# Reshaping a minibinder against an HI0074 family protein

The surface we set out from was mostly helical: an aromatic and aliphatic patch, bordered by polar side chains and a loop. It belonged to our target, a bacterial nucleotidyltransferase substrate binding protein of the HI0074 family.

Target sequence: MKSGKLENSLINLRKATDRFAEALQEAQSSIVMDATIQWFEFTYELMWKTLKIFLEDIHGIRAVSPRLVFKEAYALSIIEQEDIFLEMIQSRNLLSHTYNEEQAEQIYKKCPLYLSAINDLYQRISVS

Starting binder, 64 residues: MYMNLFELFQAARYNSKAERKLIEYIDFMGDSIFFILENRVEEYLSDEDVEKLVEFVEKVLKER

The predicted pose of the binder on its target:
Amino acid sequence: MKSGKLENSLINLRKATDRFAEALQEAQSSIVMDATIQWFEFTYELMWKTLKIFLEDIHGIRAVSPRLVFKEAYALSIIEQEDIFLEMIQSRNLLSHTYNEEQAEQIYKKCPLYLSAINDLYQRISVS
Amino acid sequence: MYMNLFELFQAARYNSKAERKLIEYIDFMGDSIFFILENRVEEYLSDEDVEKLVEFVEKVLKER
């Protein structure tokens, strides 16, 4: 049984993935790239925090960092490829430091892959 | 250097070029920006700063 907190977090994650997808459908430009990266940051944070709530509520597992959350989710077969989620950790950390246009574009180009992985995760945990 | 929404808002207080970029970004994002603001807690922004940002976003969107 999903808690109200988990249900609300799932609703927001779905909304975030919809907006992230919309940004990725726009022709690339400086403003679209900035917006898409913002949606990646926001969606990534909602995603790992939703998964954290899921692990606690459904599996009784308390994981307190993105890396631990993804490790536990992988062990439970909630995510099939841990590498992509570990890469998202690195991309998110880079965005918290000074970065240049080349680094921004490299992350932007990976965003379709990240969105696909987040959507797969969403499907797995939304049906619980 | 690339700046996220909150860094742009801080810079816009003292830099007109940053303010113009912030306005363009808000105009592009539209009402979706409120979803981000409502669901994100920035540890380095005070509640007062978040309220000021919300007010600025509302002003920009109302005026277009």

Every structure and binding outcome here came from computational prediction, and none from an assay.

The binder's second helix lay across the target's Ile31, Ala35 and Gln38, its third covered the target's Trp39 and Phe42, and its N-terminus reached the target's Thr98 and Tyr99. In each round, a script mutated the best binder so far, which we'll call the parent.

## Round 1: p.Met29Trp, p.Phe35Gln, p.Asn39Phe

The binder was modified through p.Met29Trp, p.Phe35Gln and p.Asn39Phe, and its predicted affinity fell sharply. No reliable binding arrangement emerged. In the parent, Met29 and Phe35 had both leaned on the target's Trp39, while Asn39 hydrogen-bonded to the target's Asn12. Crowding, lost aromatic packing or the missing bond could each have been responsible.

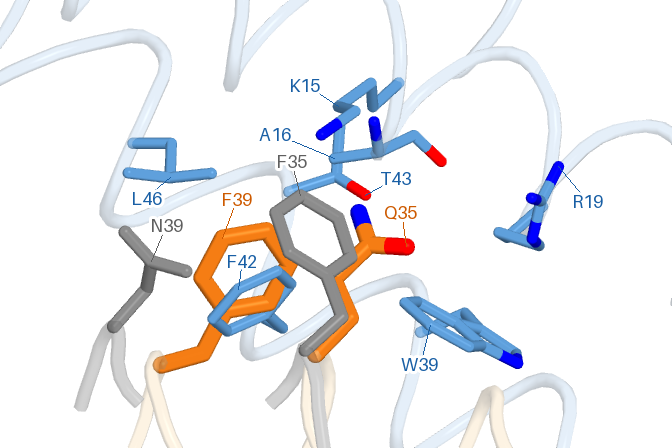
Binder mutations p.Phe35Gln and p.Asn39Phe overlaid on the parent's pose near target Lys15, Trp39 and Phe42, with old side chains gray, new ones orange and target residues blue. These views use one predicted model apiece and draw its polar contacts as dashes; only those that persist from model to model count as bonds in the text.

## Round 2: p.Tyr25Leu, p.Arg40Phe, p.Glu42Pro

Predicted binding after p.Tyr25Leu, p.Arg40Phe and p.Glu42Pro was essentially unchanged, so the parent stayed. In the second helix, leucine preserved the tyrosine's packing against the target's Ile31, Asp34, Ala35 and Gln38. In the third, Phe40 reached the target's Phe42, where arginine had made no lasting contact. The proline stayed off the interface, though it may have strained its helix.

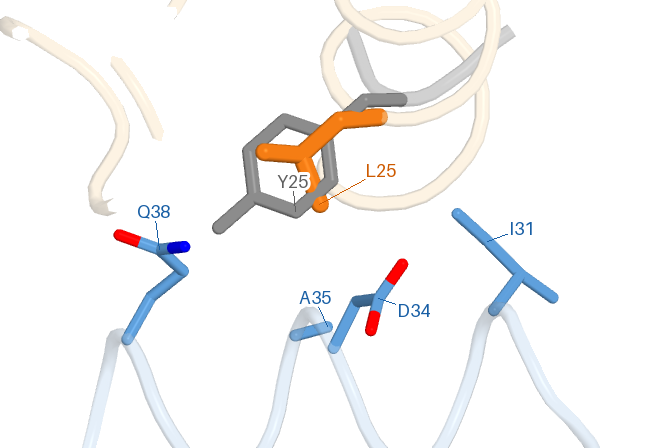
Binder mutation p.Tyr25Leu beside target Ile31, Asp34, Ala35 and Gln38.

## Round 3: p.Lys21Arg, p.Ile36Thr, p.Arg40Lys

For the variant with p.Lys21Arg, p.Ile36Thr and p.Arg40Lys, modelled binding deteriorated. Arg21 kept lysine's salt bridge to the target's Asp34 and added hydrogen bonding to its Ser30, while Lys40 paired with the target's Glu41. However, the binder's Leu5 lost its backbone hydrogen bond to the target's Gln38. Thr36 still touched the target's Trp39 and Phe42, but a smaller, polar side chain perhaps suited those rings less well.

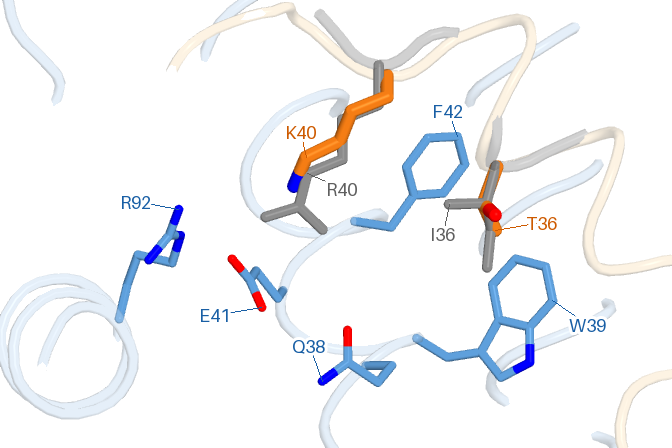
Binder mutations p.Ile36Thr and p.Arg40Lys near target Trp39, Glu41 and Phe42.

## Round 4: p.Glu24Gly, p.Ser32Lys, p.Phe35Val

The predicted binding call for p.Glu24Gly, p.Ser32Lys and p.Phe35Val was a large loss, with no dependable pose. Each mutation offered a possible cause. Glycine removed a side chain that had rested on the target's Ile31. Lysine put positive charge where serine had hydrogen-bonded to the target's Arg19. Valine was probably too short to span the target's Ala16, Trp39 and Phe42 as phenylalanine had.

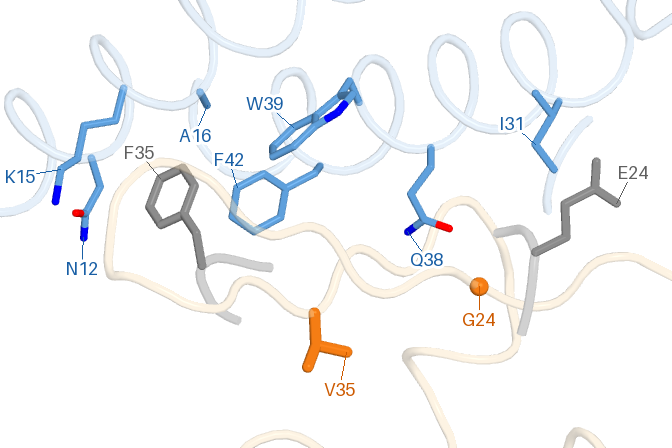
Binder mutations p.Phe35Val and p.Glu24Gly overlaid on the parent's pose near target Ala16, Ile31 and Trp39.

## Round 5: p.Met29Phe

Predicted affinity for the p.Met29Phe variant went down, and its placement became uncertain. Flexible methionine had fitted against the target's Ala35 and Trp39. A rigid ring was perhaps harder to accommodate among this parent's side chains.

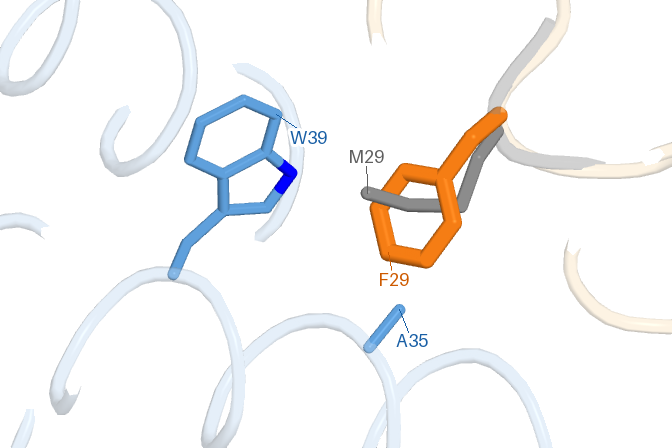
Binder mutation p.Met29Phe beside target Ala35 and Trp39.

## Round 6: p.Phe28Leu

With p.Phe28Leu we got a worse predicted binder, whose position could not be trusted. The second helix's Phe28 had covered the target's Ile31, Val32 and Ala35. Leucine was hydrophobic too, so the ring's breadth probably mattered.

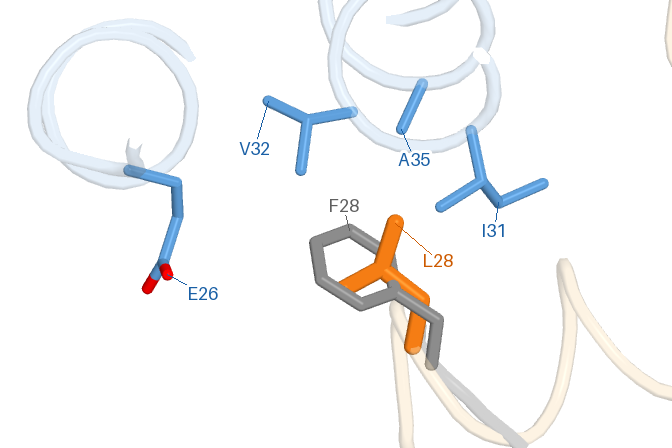
Binder mutation p.Phe28Leu near target Glu26, Ile31, Val32 and Ala35.

## Round 7: p.Ser32Asp

Through p.Ser32Asp, the binder's predicted affinity rose. On the third helix, serine's hydrogen bond to the target's Arg19 became a salt bridge, while packing against the target's Trp39 remained. A short acid apparently complemented the arginine well, and this variant became the parent.

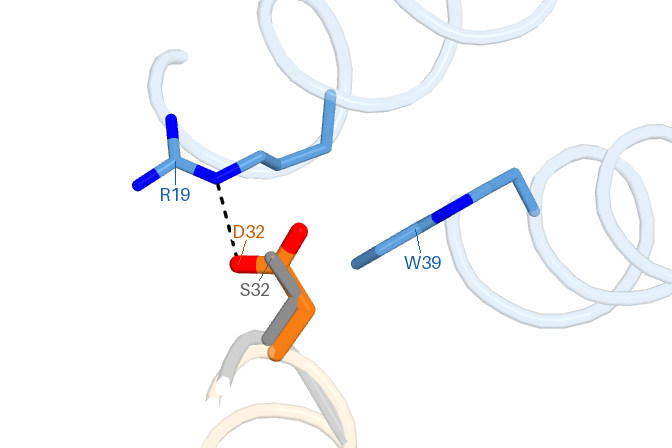
Binder mutation p.Ser32Asp beside target Arg19 and Trp39.

## Round 8: p.Met29Phe with Asp32 in place

Predicted binding after p.Met29Phe on this new parent was reduced. This time we could see the ring settle against the target's Ala35, Gln38 and Trp39. But the binder's Tyr25, one helical turn away, lost touch with that alanine, suggesting that the rings competed for space.

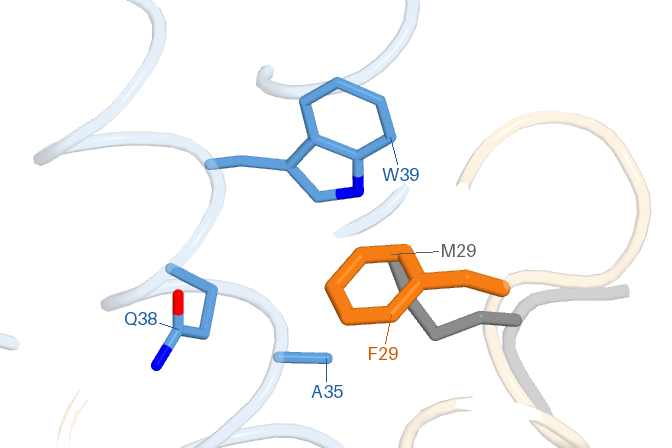
Binder mutation p.Met29Phe beside target Ala35, Gln38 and Trp39.

## Round 9: p.Lys21Asn, p.Met29Tyr, p.Val41Ser

For the variant with p.Lys21Asn, p.Met29Tyr and p.Val41Ser, modelled binding deteriorated badly, leaving no credible pose. Neutral asparagine could not keep the salt bridge to the target's Asp34, and tyrosine again put a ring beside the binder's Tyr25. The binder's Val41 had lain outside the interface. We couldn't separate their effects.

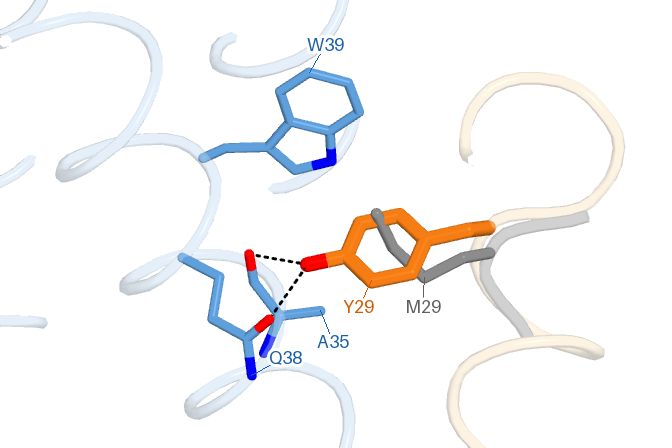
Binder mutation p.Met29Tyr near target Ala35, Gln38 and Trp39.

## Round 10: p.Val50Thr

The predicted binding call for p.Val50Thr was no real change, and we kept the parent. Neither side chain engaged the target from this fourth-helix position, which probably explained the tolerance.

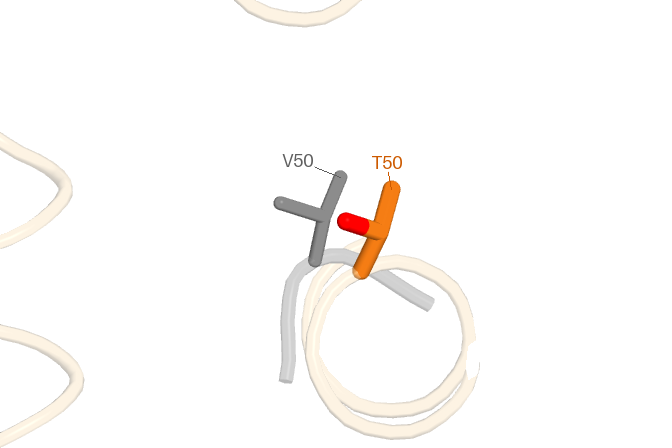
Binder mutation p.Val50Thr, with no target residue close enough to draw.

## Round 11: p.Asp32Met

Predicted affinity for the p.Asp32Met variant went down steeply, and no convincing complex formed. Methionine could offer the target's Arg19 neither aspartate's charge nor serine's hydroxyl, so this position seemed to need a small polar partner for the arginine.

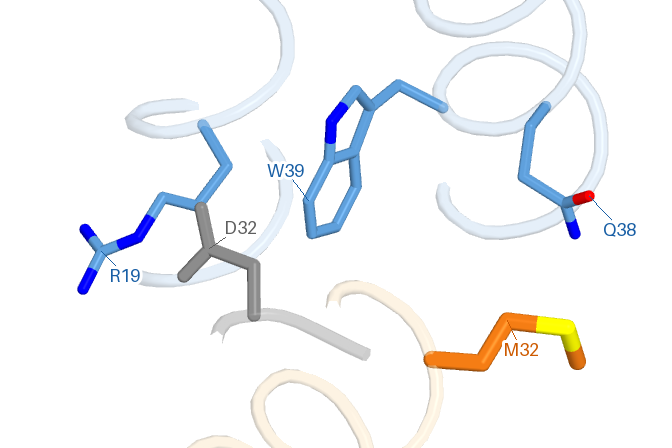
Binder mutation p.Asp32Met overlaid on the parent's pose near target Arg19, Gln38 and Trp39.

## Round 12: p.Tyr25Leu, p.Met29Phe, p.Arg40Phe

Together, p.Tyr25Leu, p.Met29Phe and p.Arg40Phe gave a better predicted binder, and all were carried forward. Leu25 gave up tyrosine's hydrogen bond to the target's Gln38, but shared the target's Ala35 with Phe29, which also met the target's Gln38 and Trp39. Phe40, unlike arginine, packed against the target's Phe42 and Leu46. The binder's Phe6 joined it on Phe42, as the binder's Phe35 and Asn39 left that ring.

Why did Phe29 fit now? Plausibly the smaller leucine made room, although this round isolated none of the mutations.

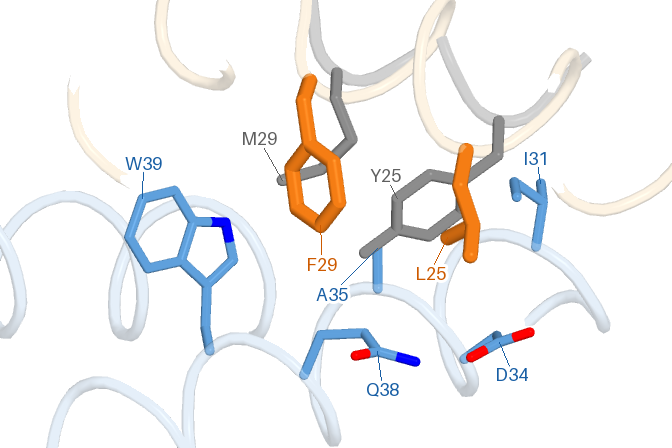
Binder mutations p.Tyr25Leu and p.Met29Phe against target Ile31, Ala35, Gln38 and Trp39.

## Round 13: p.Lys21Arg

The binder was modified through p.Lys21Arg alone, and its predicted affinity rose markedly, giving us a new parent. Arginine retained the salt bridge to the target's Asp34, hydrogen-bonded to its Ser30 and lay against its Ile31. The binder's Tyr2 also gained a bond to that serine. The broad guanidinium group apparently served several neighbors at once. In round 3, the accompanying mutations or the different parent may have masked this benefit.

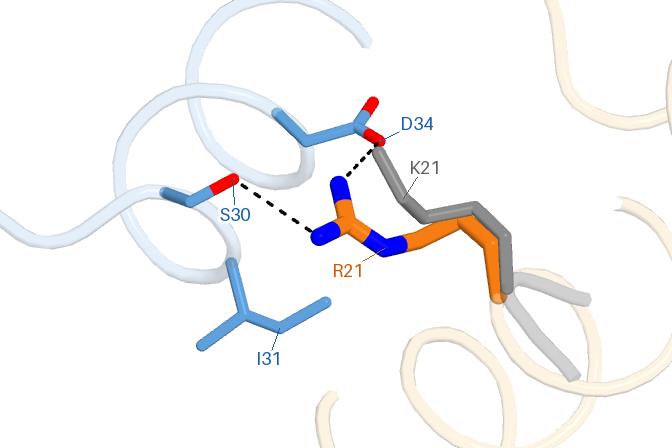
Binder mutation p.Lys21Arg beside target Ser30, Ile31 and Asp34.

## Round 14: p.Leu37Ile

Predicted binding after p.Leu37Ile was about the same, and the parent stood. Neither isomer held on to the target from the third helix. Contacts shuffled elsewhere, with the binder's Phe35 and Asn39 regaining the target's Phe42 as the binder's Phe6 left it, but to no evident advantage.

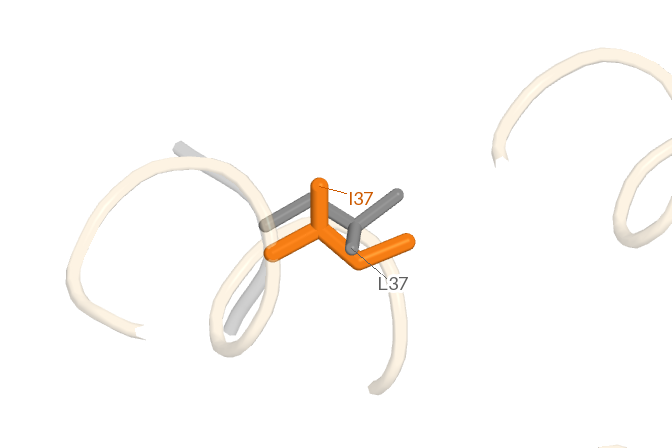
Binder mutation p.Leu37Ile, with no target residue close enough to draw.

## Round 15: p.Glu19Leu

For the p.Glu19Leu variant, modelled binding persisted largely unchanged, so it was not adopted. This second-helix position made no stable target contact, whether charged or hydrophobic.

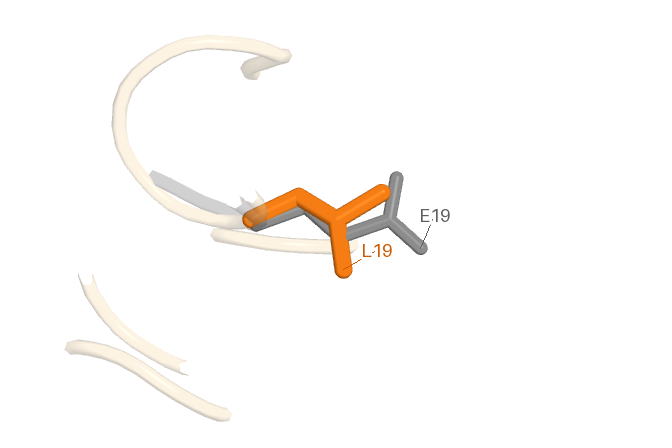
Binder mutation p.Glu19Leu, with no target residue close enough to draw.

## Round 16: p.Asp31Glu

The predicted binding call for p.Asp31Glu was a loss. Neither acid, on the third helix, contacted the target steadily. Yet the binder's Met1, Tyr2 and Phe29 let go of the target's Tyr99, Ser30 and Gln38, respectively. The contacts did not reveal how the longer side chain caused this.

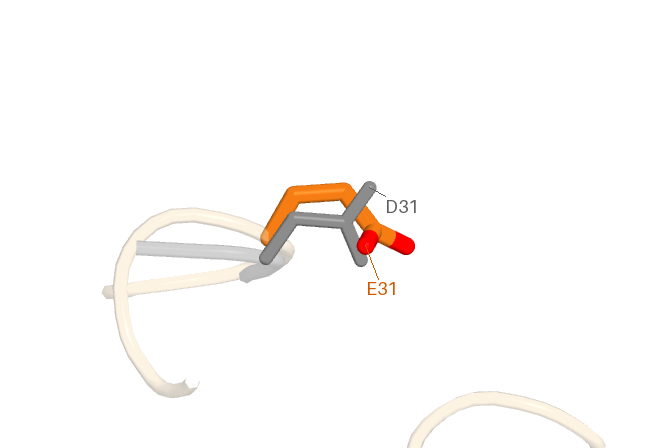
Binder mutation p.Asp31Glu, with no target residue close enough to draw.

## What the predictions favored

The best design came from round 13 and combined p.Lys21Arg, p.Tyr25Leu, p.Met29Phe, p.Ser32Asp and p.Arg40Phe. It had a confidently modelled interface and was predicted to bind far better than the starting design.

Final binder: MYMNLFELFQAARYNSKAERRLIELIDFFGDDIFFILENFVEEYLSDEDVEKLVEFVEKVLKER

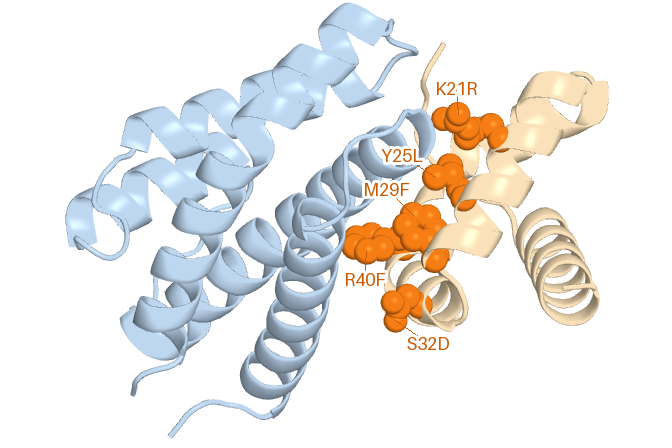
The whole final complex, with the target pale blue, the binder pale orange and side chains that differed from the start as orange spheres.

The predictions favored a hydrophobic center flanked by matched charges. The clearest gains came from arginine at binder position 21, facing the target's Ser30 and Asp34, and aspartate at 32, facing its Arg19. Between them, the binder's Phe28 covered the target's Ile31 and Val32, while its Phe29, Phe35 and Ile36 gathered around the target's Trp39. The binder's Phe40 extended this packing to the target's Phe42 and Leu46.

Around the edges, never mutated, the binder's Tyr2 gripped the target's Tyr99 loop, its N-terminal backbone bonded to the target's Gln38, and its Glu43 paired with the target's Lys49.

The predictions argued against shrinking the binder's Phe28, putting methionine at 32 or lengthening Asp31. Less certainly, since other mutations came along, they disfavored lysine at 32 and replacing Phe35 or Ile36 with smaller or polar residues. And they favored a ring at 29 only in the company of Leu25 and Phe40, never beside Tyr25.